The target was the Rap1a immunity protein domain-containing protein from Alphaproteobacteria.

Target sequence: MKNLIIGTLLLCITIISKPSYSQGNPEDQYRQMGGVVGLTELCFETKELETALFQQVGNVFYTSPEMGRVMFELLYVYFDSYEVAKSKKVIWNGTLQAYNTNIFDCSEENKTVIKSFEQQLIAGLK

Starting binder, a nanobody: QVQLVESGGGLVQAGGSLRLSCAASGSLSRVLAMGWYRQAPGKQRELVAAIFKKGNLIYADSVKGRFTLSRDNAKNTVYLQMNSLKPEDTAVYYCNVRKPEEYWGQGTQVTVSS

In silico complex, binder last:
């Protein structure tokens, strides 16, 4: 049994000012994305989330070089988490600020969960 | 430890081309990205192009379509082909390797005259 925390809230593009209710810090978000990509690659051949992420980073460099540089630096957090997921089959839990202890496998239930999580993260990038 | 050897800078007229090379050696098994930054006098160092371990490429918008980053995995070398050079491309170009710590080359001057 596995609890995945989805802490994606991306408000920023056209700031509606109200909101102090962000759902996580950018490092946690990038760590989660790297983990999801790493676990998804254990079971599937798609690269959808990674492709969307790199397109967004490139676009932000175009419109705000300073923000693009910040997001570029976060890609190292993403790749570090990706390597952990590929080698140890675990994913970051932002609530606990730790990698989970459950080892991921490609059971049909886990494939459904990780694919759903991937799609939610992709939607949050758009 | 990572060692970087850069080459290929110089003086060129606007519209011309240069090719920069950066060969990496040392502990490369955990390298996440290789690429090029540049710094003009009085400006911040800025990303020009990077290639990640999985082959993903990022280019600064100001160089898209004119510059091409490529990698020779057998030689652990990245190349920056710079075409249609403009005076605003004048800068010191630095090779960069990330694993997650950063390694920098010594820099090579590129000067584009009008």
């Amino acid at each position: 049994m596995k609890n995945l925390i989805i802490g994606t809230l991306l408000l920023c593009i056209t700031i509606i000012s109200k909101p102090s209710y962000s759902q996580g810090n950018p490092e946690d978000q990038y760590r989660q994305m790297g983990g999801v990509v790493g676990l998804t690659e254990l079971c599937f051949e798609t690269k959808e989330l990674e492709t969307a992420l790199f397109q967004q980073v490139g676009n932000v460099f175009y419109t705000s070089p300073e923000m693009g540089r910040v997001m570029f630096e976060l890609l190292y957090v993403y790749f570090d988490s990706y390597e952990v997921a590929k080698s140890k089959k675990v994913i970051w839990n932002g609530t606990l600020q730790a990698y989970n202890t459950n080892i991921f496998d490609c059971s049909e239930e886990n494939k459904t969960v990780i694919k759903s999580f991937e799609q939610q993260l992709i939607a949050g990038l758009k | 430890q990572v060692q970087l050897v850069e080459s290929g800078g110089g003086l060129v007229q606007a519209g011309g081309s240069l090719r920069l090379s950066c060969a990496a050696s040392g502990s490369l098994s955990r390298v996440l990205a290789m690429g090029w930054y540049r710094q003009a006098p009085g400006k911040q160092r800025e990303l020009v192009a990077a290639i990640f371990k999985k082959g993903n490429l990022i280019y600064a918008d100001s160089v898209k379509g004119r510059f091409t980053l490529s990698r020779d995995n057998a030689k652990n070398t990245v190349y920056l082909q710079m075409n249609s050079l403009k005076p605003e491309d004048t800068a010191v170009y630095y090779c960069n390797v990330r694993k997650p710590e950063e390694y920098w080359g010594q820099g090579t001057q590129v000067t584009v005259s009008s």

Nothing here was tested at the bench: the structures, and the effects attributed to each substitution, are all output of a structure prediction model.

The first mutant carried R98Y, in CDR3 of the binder (residues are numbered sequentially along each chain, not by an antibody scheme). In the starting binder, R98 formed a salt bridge with E73 of the target. The R98Y binder was predicted to be a stronger hit than the starting one, and it became the incumbent. Y98 packed against the target's F72 and Y76 and kept a hydrogen bond to E73. Nearby, the backbone of R30 gained a hydrogen bond to Y76, and L32 reached F72. An aromatic side chain probably suited this largely aromatic patch better than a charge alone.

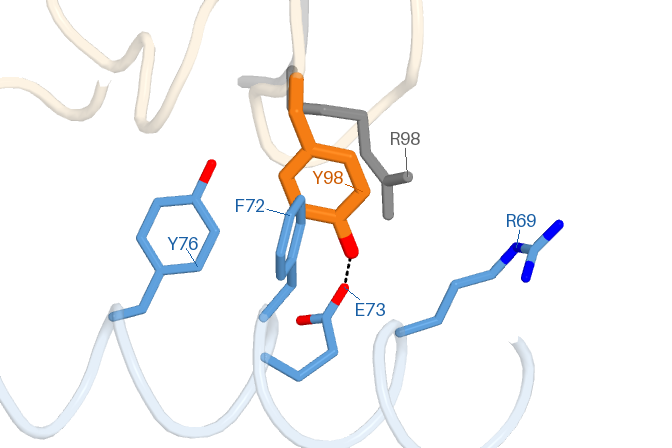
Close-up of R98Y near target residues R69, F72, E73 and Y76, with the old binder laid onto the new pose; the old side chain is gray, the new one orange and the target's residues blue. These views use one predicted model apiece and draw its polar contacts as dashes; the discussion ignores those that don't recur across predictions.

K54M altered CDR2. K54 made salt bridges with E41 and E50 of the target, packed against E50, F79 and Y82, and hydrogen-bonded to Y82. According to the prediction, K54M made the binder far worse at holding the target, and the incumbent stood. The model gave no reliable placement for M54, so no new contacts could be read. Methionine is uncharged, and the likely cost was the loss of both salt bridges.

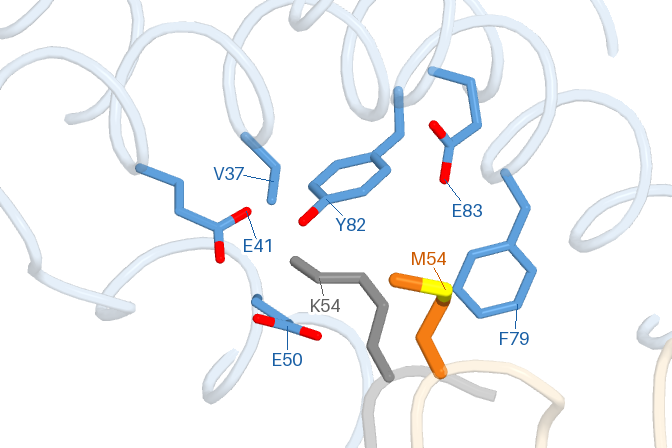
Close-up of K54M, with target residues V37, E41, E50, F79, Y82 and E83.

The third mutant combined L32Y in CDR1 with P100L in CDR3. L32 packed against the target's F72, L75, Y76 and F79, while P100 packed against Y76. Following this pair of substitutions, the binder was predicted to bind the target far less tightly than the incumbent, which was retained. Neither new residue was positioned with confidence. Tyrosine's polar hydroxyl may have suited the greasy surroundings of L32 poorly, but the two changes could not be separated.

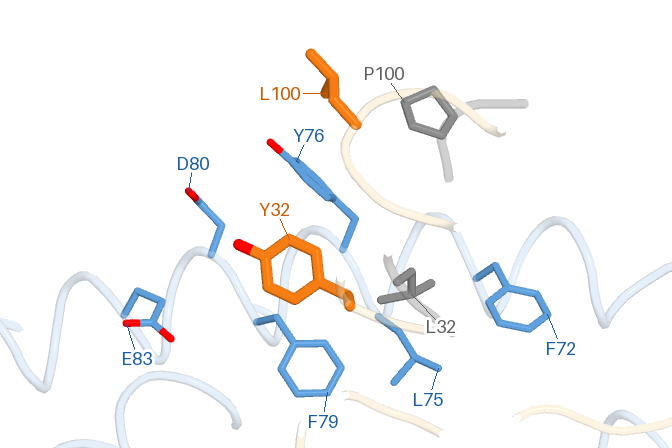
Close-up of L32Y and P100L, with target residues F72, L75, Y76, F79, D80 and E83.

R30P and F52P placed prolines in CDR1 and CDR2. The backbone of R30 hydrogen-bonded to Y76 of the target, and F52 packed against F54, F72, L75 and F79. This mutant was built from the incumbent and, toward the target, was predicted to be much the weaker binder; it was not carried forward. The model did not settle on a trustworthy interface. Proline offers less nonpolar surface than phenylalanine and no aromatic ring, a plausible loss at position 52, although R30P may have contributed.

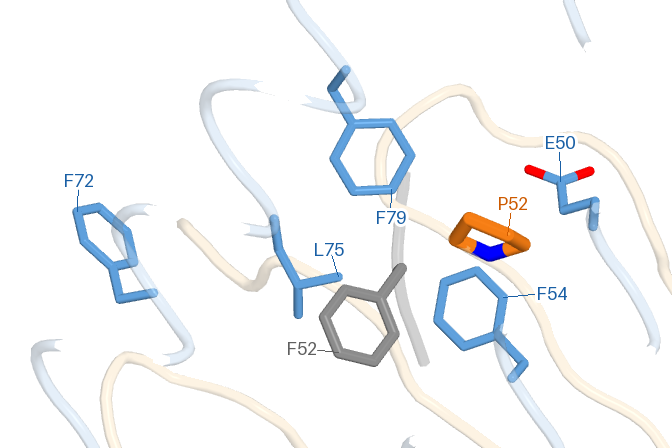
Close-up of F52P, with target residues E50, F54, F72, L75 and F79.

K54W was paired with P100V. K54 still held E41 and E50 through salt bridges and contacted F79 and Y82, and P100 still lay against Y76. The double mutant was predicted to be a far weaker hit than the incumbent, which remained in place. No dependable contacts emerged for W54 or V100. Tryptophan could offer the target's aromatic residues a large ring but no positive charge for its two glutamates, which may explain part of the loss.

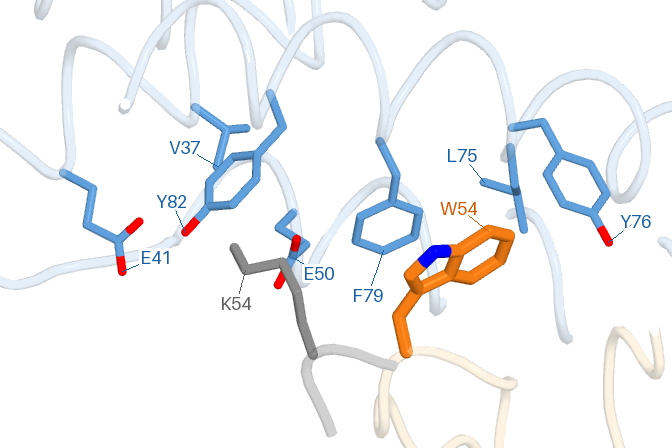
Close-up of K54W, with target residues V37, E41, E50, L75, Y76, F79 and Y82.

K53I and N56K both fell in CDR2. K53 packed against the target's F79, whereas N56 hydrogen-bonded to E50 and packed against F54. According to the prediction, the pair made the binder far worse at holding the target, and the incumbent was kept. The new side chains could not be placed confidently. By charge alone, a lysine at position 56 might have been expected to suit E50, so the contacts do not explain this result.

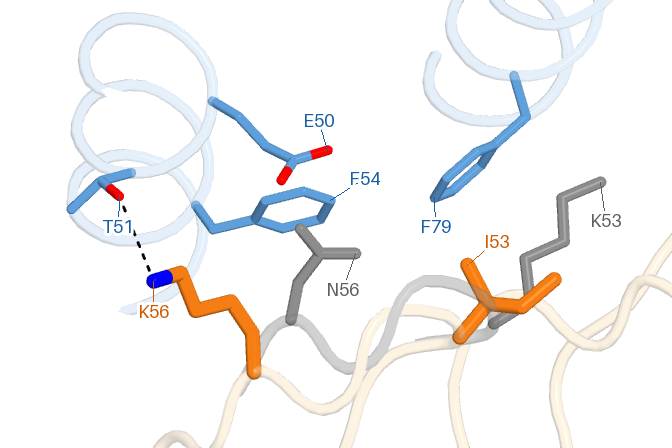
Close-up of N56K and K53I, with target residues E50, T51, F54 and F79.

K54Y was made alone, replacing the lysine that bridged E41 and E50 and touched F79 and Y82. Following this substitution, the binder was predicted to bind the target less tightly than the incumbent, so K54 was retained. Y54 packed against F79 and Y82 and hydrogen-bonded to E83. The binder's K53 formed a salt bridge with E83 but gave up its packing on F79. These gains probably did not make up for the two salt bridges lost at position 54.

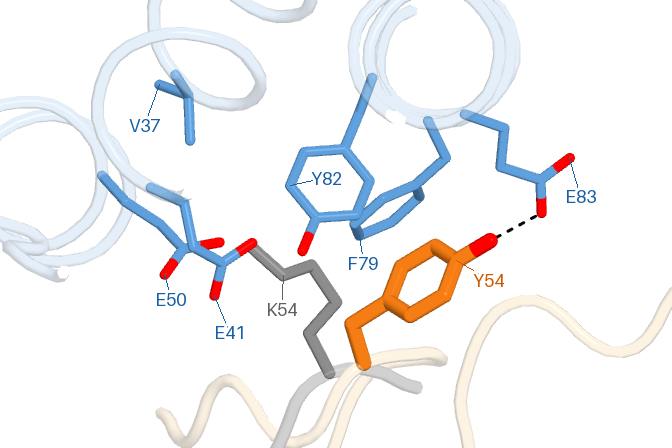
Close-up of K54Y, with target residues V37, E41, E50, F79, Y82 and E83.

K54L was combined with I58N, also in CDR2. K54 had the charged contacts already described, and I58 packed against F54 and G58 of the target. The double mutant was built from the incumbent and was predicted to be much the weaker binder, so neither substitution was kept. The model offered no convincing pose for either residue. Leucine removed the positive charge, and asparagine put a polar group where a greasy one had been; either could have been responsible.

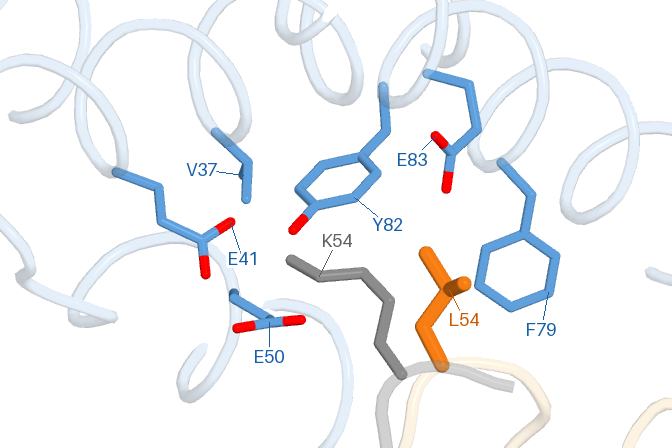
Close-up of K54L, with target residues V37, E41, E50, F79, Y82 and E83.

K99I changed a CDR3 residue that only grazed the target's Y76. The mutant was predicted to be a weaker hit than the incumbent, which was unchanged. I99 made the same marginal contact. Elsewhere, A33 of the binder gained packing on F72, while Y98 lost its packing on Y76. That last loss may have contributed, but the contacts at position 99 itself do not account for the result.

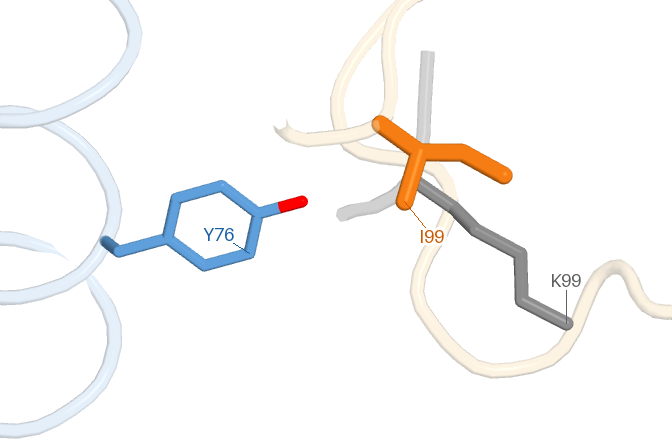
Close-up of K99I beside target residue Y76.

K53P in CDR2 was paired with Y98F in CDR3. K53 packed against F79 of the target; Y98 packed against F72 and Y76 and hydrogen-bonded to E73. According to the prediction, the pair made the binder better at holding the target, and both substitutions were carried into the new incumbent. P53 preserved the contact with F79. F98 packed against F72, E73 and Y76 without the hydrogen bond. Keeping the aromatic ring may have mattered more than keeping the hydroxyl, though the gain cannot be assigned to either change.

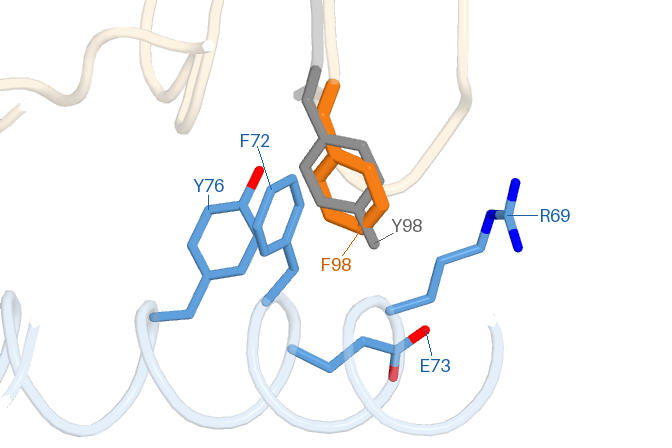
Close-up of Y98F, with target residues R69, F72, E73 and Y76.

F52L tested a CDR2 side chain that packed against F54, F72, L75 and F79 of the target. Following the substitution, the binder was predicted to bind the target far less tightly than the incumbent, and F52 was kept. The model could not place L52 reliably. Leucine is also nonpolar, so the probable deficit was the aromatic ring, which had faced three phenylalanines.

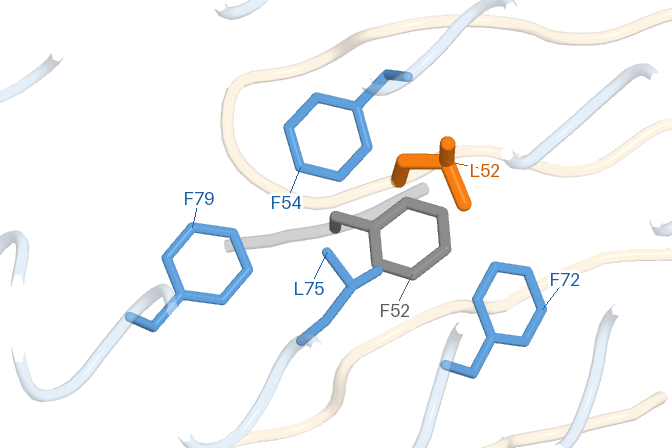
Close-up of F52L, with target residues F54, F72, L75 and F79.

F52Y and P53W altered adjacent CDR2 positions. F52 had the greasy contacts just described, and P53 packed against F79 of the target. This mutant was built from the incumbent and was predicted to be by far the weaker binder toward the target; both changes were dropped. Neither aromatic replacement was confidently positioned. Tyrosine kept a ring but added a polar hydroxyl, and tryptophan was much bulkier than proline. Either feature may have been unfavorable.

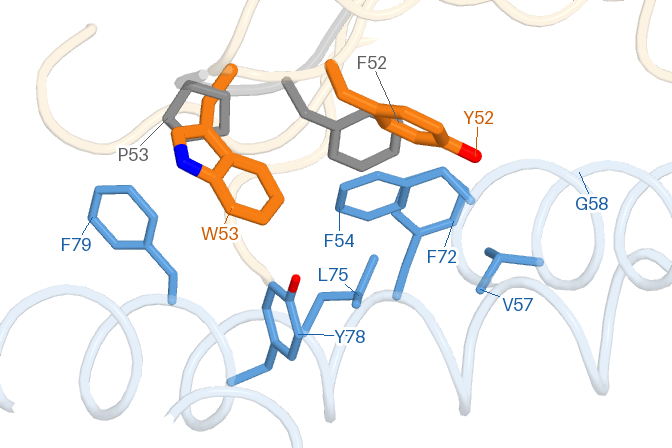
Close-up of F52Y and P53W, with target residues F54, V57, G58, F72, L75, Y78 and F79.

P100G removed the CDR3 proline that packed against the target's Y76. The mutant was predicted to be a stronger hit than the incumbent and took its place. G100 made a hydrogen bond to Y76 through its backbone. Since glycine has no side chain to pack, that hydrogen bond probably more than repaid the lost contact.

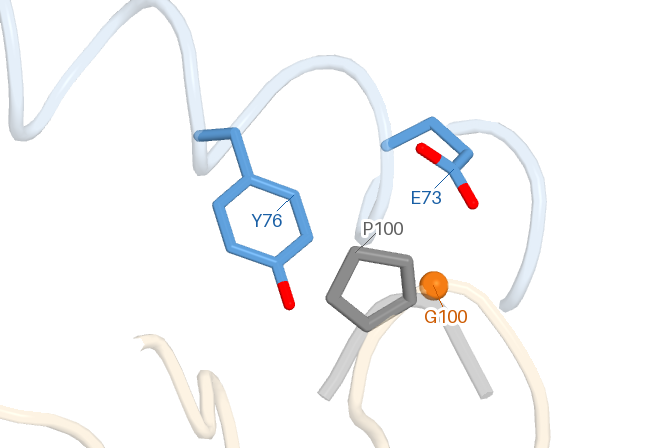
Close-up of P100G, with target residues E73 and Y76.

F98L replaced the CDR3 phenylalanine that packed against F72, E73 and Y76 of the target. According to the prediction, this substitution made the binder far worse at holding the target, and F98 stayed. L98 touched only F72. The binder's R30 lost its backbone hydrogen bond to Y76, its packing there and its salt bridge with D80, while A60 gained a contact with Y62. Without an aromatic ring, leucine was probably a poorer partner for this patch.

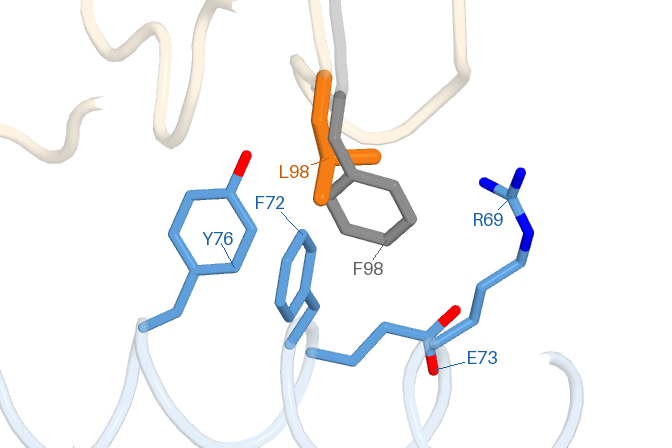
Close-up of F98L, with target residues R69, F72, E73 and Y76.

R30I changed a CDR1 residue that hydrogen-bonded to the target's Y76 through its backbone, packed against Y76 and formed a salt bridge with D80. Following the substitution, the binder was predicted to bind the target far less tightly than the incumbent, which was retained. I30 made no lasting contact. I58 exchanged F54 for F61, and D61 came to pack against Y62. Isoleucine has no charge with which to engage D80, a likely part of the loss.

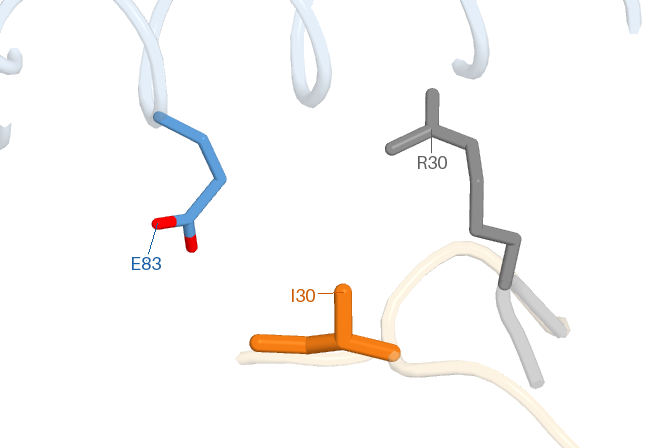
Close-up of R30I near target residue E83, with the old binder laid onto the new pose.

N56G and L57A trimmed two neighboring CDR2 side chains. N56 hydrogen-bonded to E50 and packed against F54 of the target; L57 had no steady contact with it. The double mutant was built from the incumbent and was predicted to be much the weaker binder, so neither change was kept. No trustworthy new contacts were obtained. Glycine has no side chain with which to replace those of N56, but a contribution from L57A could not be excluded.

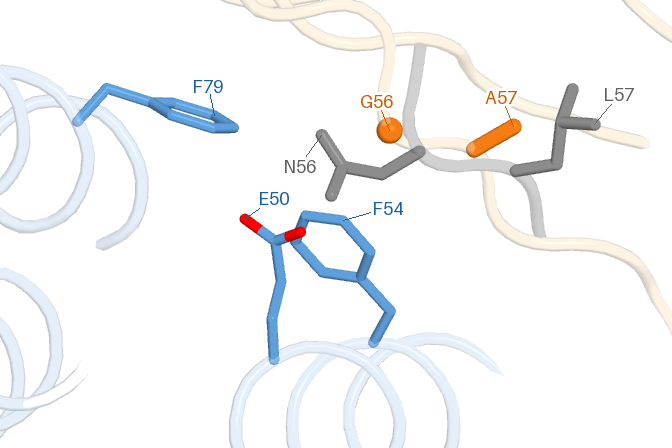
Close-up of N56G and L57A, with target residues E50, F54 and F79.

L32V in CDR1 was paired with F98W in CDR3. L32 packed against F72, L75, Y76 and F79 of the target, and F98 against F72, E73 and Y76. The pair was predicted to yield a far weaker hit than the incumbent, which stood. V32 lost F72. W98 touched R69, F72 and E73 but no longer Y76, and I58 lost F54. Valine's smaller side chain and tryptophan's larger one may both have fitted less well.

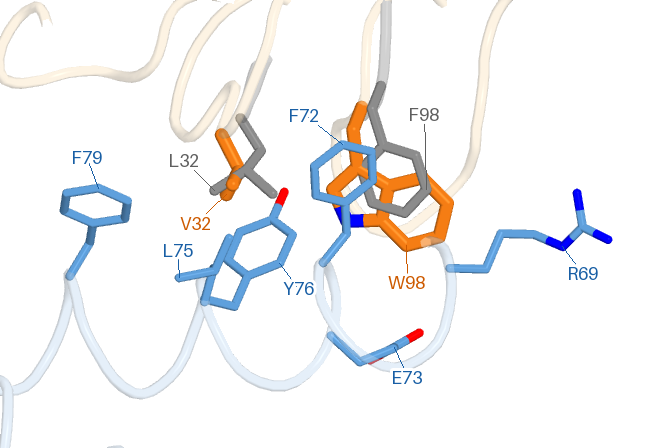
Close-up of L32V and F98W, with target residues R69, F72, E73, L75, Y76 and F79.

M34R in CDR1 was combined with F98H in CDR3. M34 had no steady target contact, while F98 lay against F72, E73 and Y76. According to the prediction, the pair made the binder far worse at holding the target, and both were discarded. R34 made no steady contact either. H98 kept only F72, R30 lost both its backbone hydrogen bond to Y76 and its packing there, and E102 no longer packed against R69. D61 gained Y62. Histidine is more polar than phenylalanine and was perhaps less suited to this aromatic patch, but M34R may also have done harm.

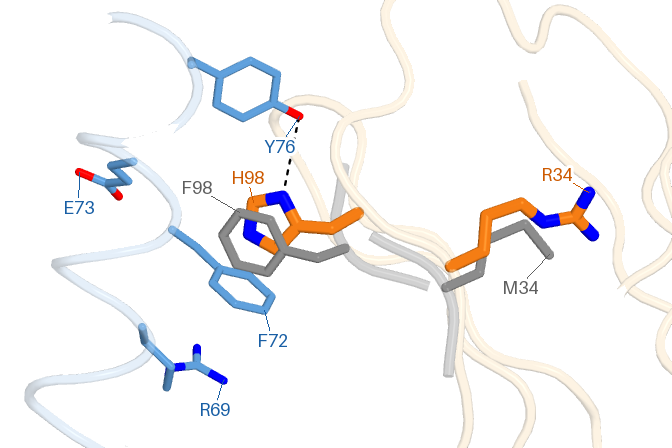
Close-up of F98H and M34R, with target residues R69, F72, E73 and Y76.

K54R in CDR2 was paired with E102D in CDR3. K54 bridged E41 and E50 of the target and packed against E50, F79 and Y82; E102 packed against R69 and formed a salt bridge with it. Following both substitutions, the binder was predicted to bind the target more tightly than the incumbent, and both were adopted. R54 retained the salt bridges and packing and added a hydrogen bond to Y82, despite lying close to the like-charged K47. D102 kept the salt bridge but not the packing. Arginine's preserved charge probably helped, though the effect of E102D was not isolated.

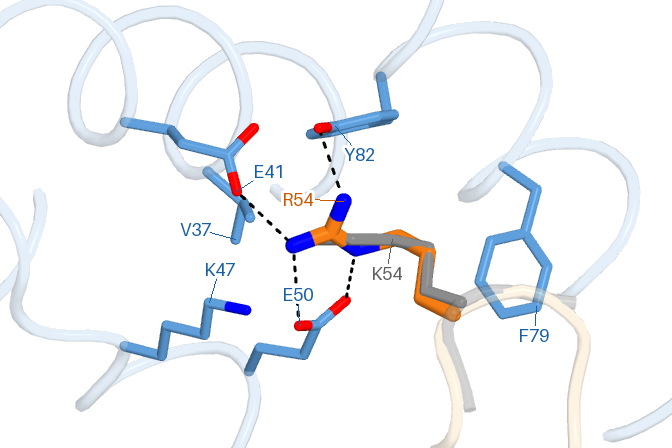
Close-up of K54R, with target residues V37, E41, K47, E50, F79 and Y82.

This last mutant was the overall best, and was predicted to be a far stronger binder than the starting nanobody. It differed from it by K53P, K54R, R98F, P100G and E102D.

Final binder: QVQLVESGGGLVQAGGSLRLSCAASGSLSRVLAMGWYRQAPGKQRELVAAIFPRGNLIYADSVKGRFTLSRDNAKNTVYLQMNSLKPEDTAVYYCNVFKGEDYWGQGTQVTVSS

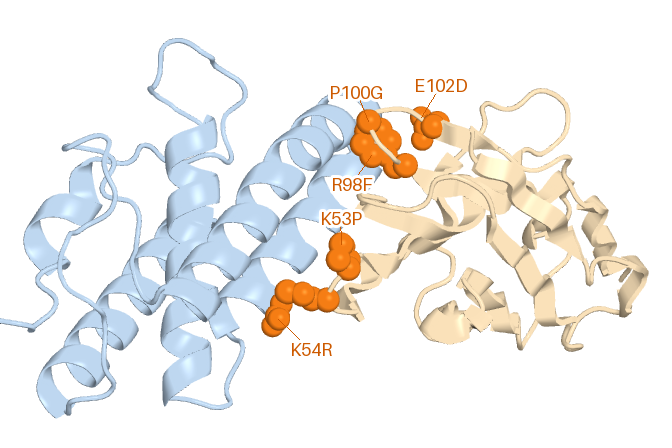
The whole final complex, with the target pale blue, the binder pale orange and the side chains that differ from the start shown as orange spheres.

Taken together, the predictions favored a binder that set nonpolar, largely aromatic side chains against the target's F54, F72, L75, Y76 and F79 and placed charges at the edges of that surface. At position 52, phenylalanine was favored: leucine alone was far worse, and tyrosine and proline also failed, though each with a partner. At 98, an aromatic ring was favored over the original arginine, and phenylalanine appeared the best choice; leucine alone was far worse, while tryptophan and histidine were tested only in pairs.

Position 54 called for a positive charge facing E41 and E50. Methionine and tyrosine each weakened the predicted binding when tested alone, and arginine was a promising choice, although its gain came alongside E102D. R30 was best left in place, given the large loss with isoleucine. Glycine was favored at 100, where its backbone could meet Y76. K99 was also better kept than replaced by isoleucine, for reasons the contacts leave unclear.

Other lessons are more tentative. Leucine at 32, asparagine at 56 and isoleucine at 58 were favored only in the sense that every mutant altering them was far worse, always with a second change present. Proline at 53 was compatible with improvement, and an acid at 102 could keep its salt bridge with R69. What the predictions advised against most clearly was removing the charge at 54 or 30, or the aromatic ring at 52 or 98.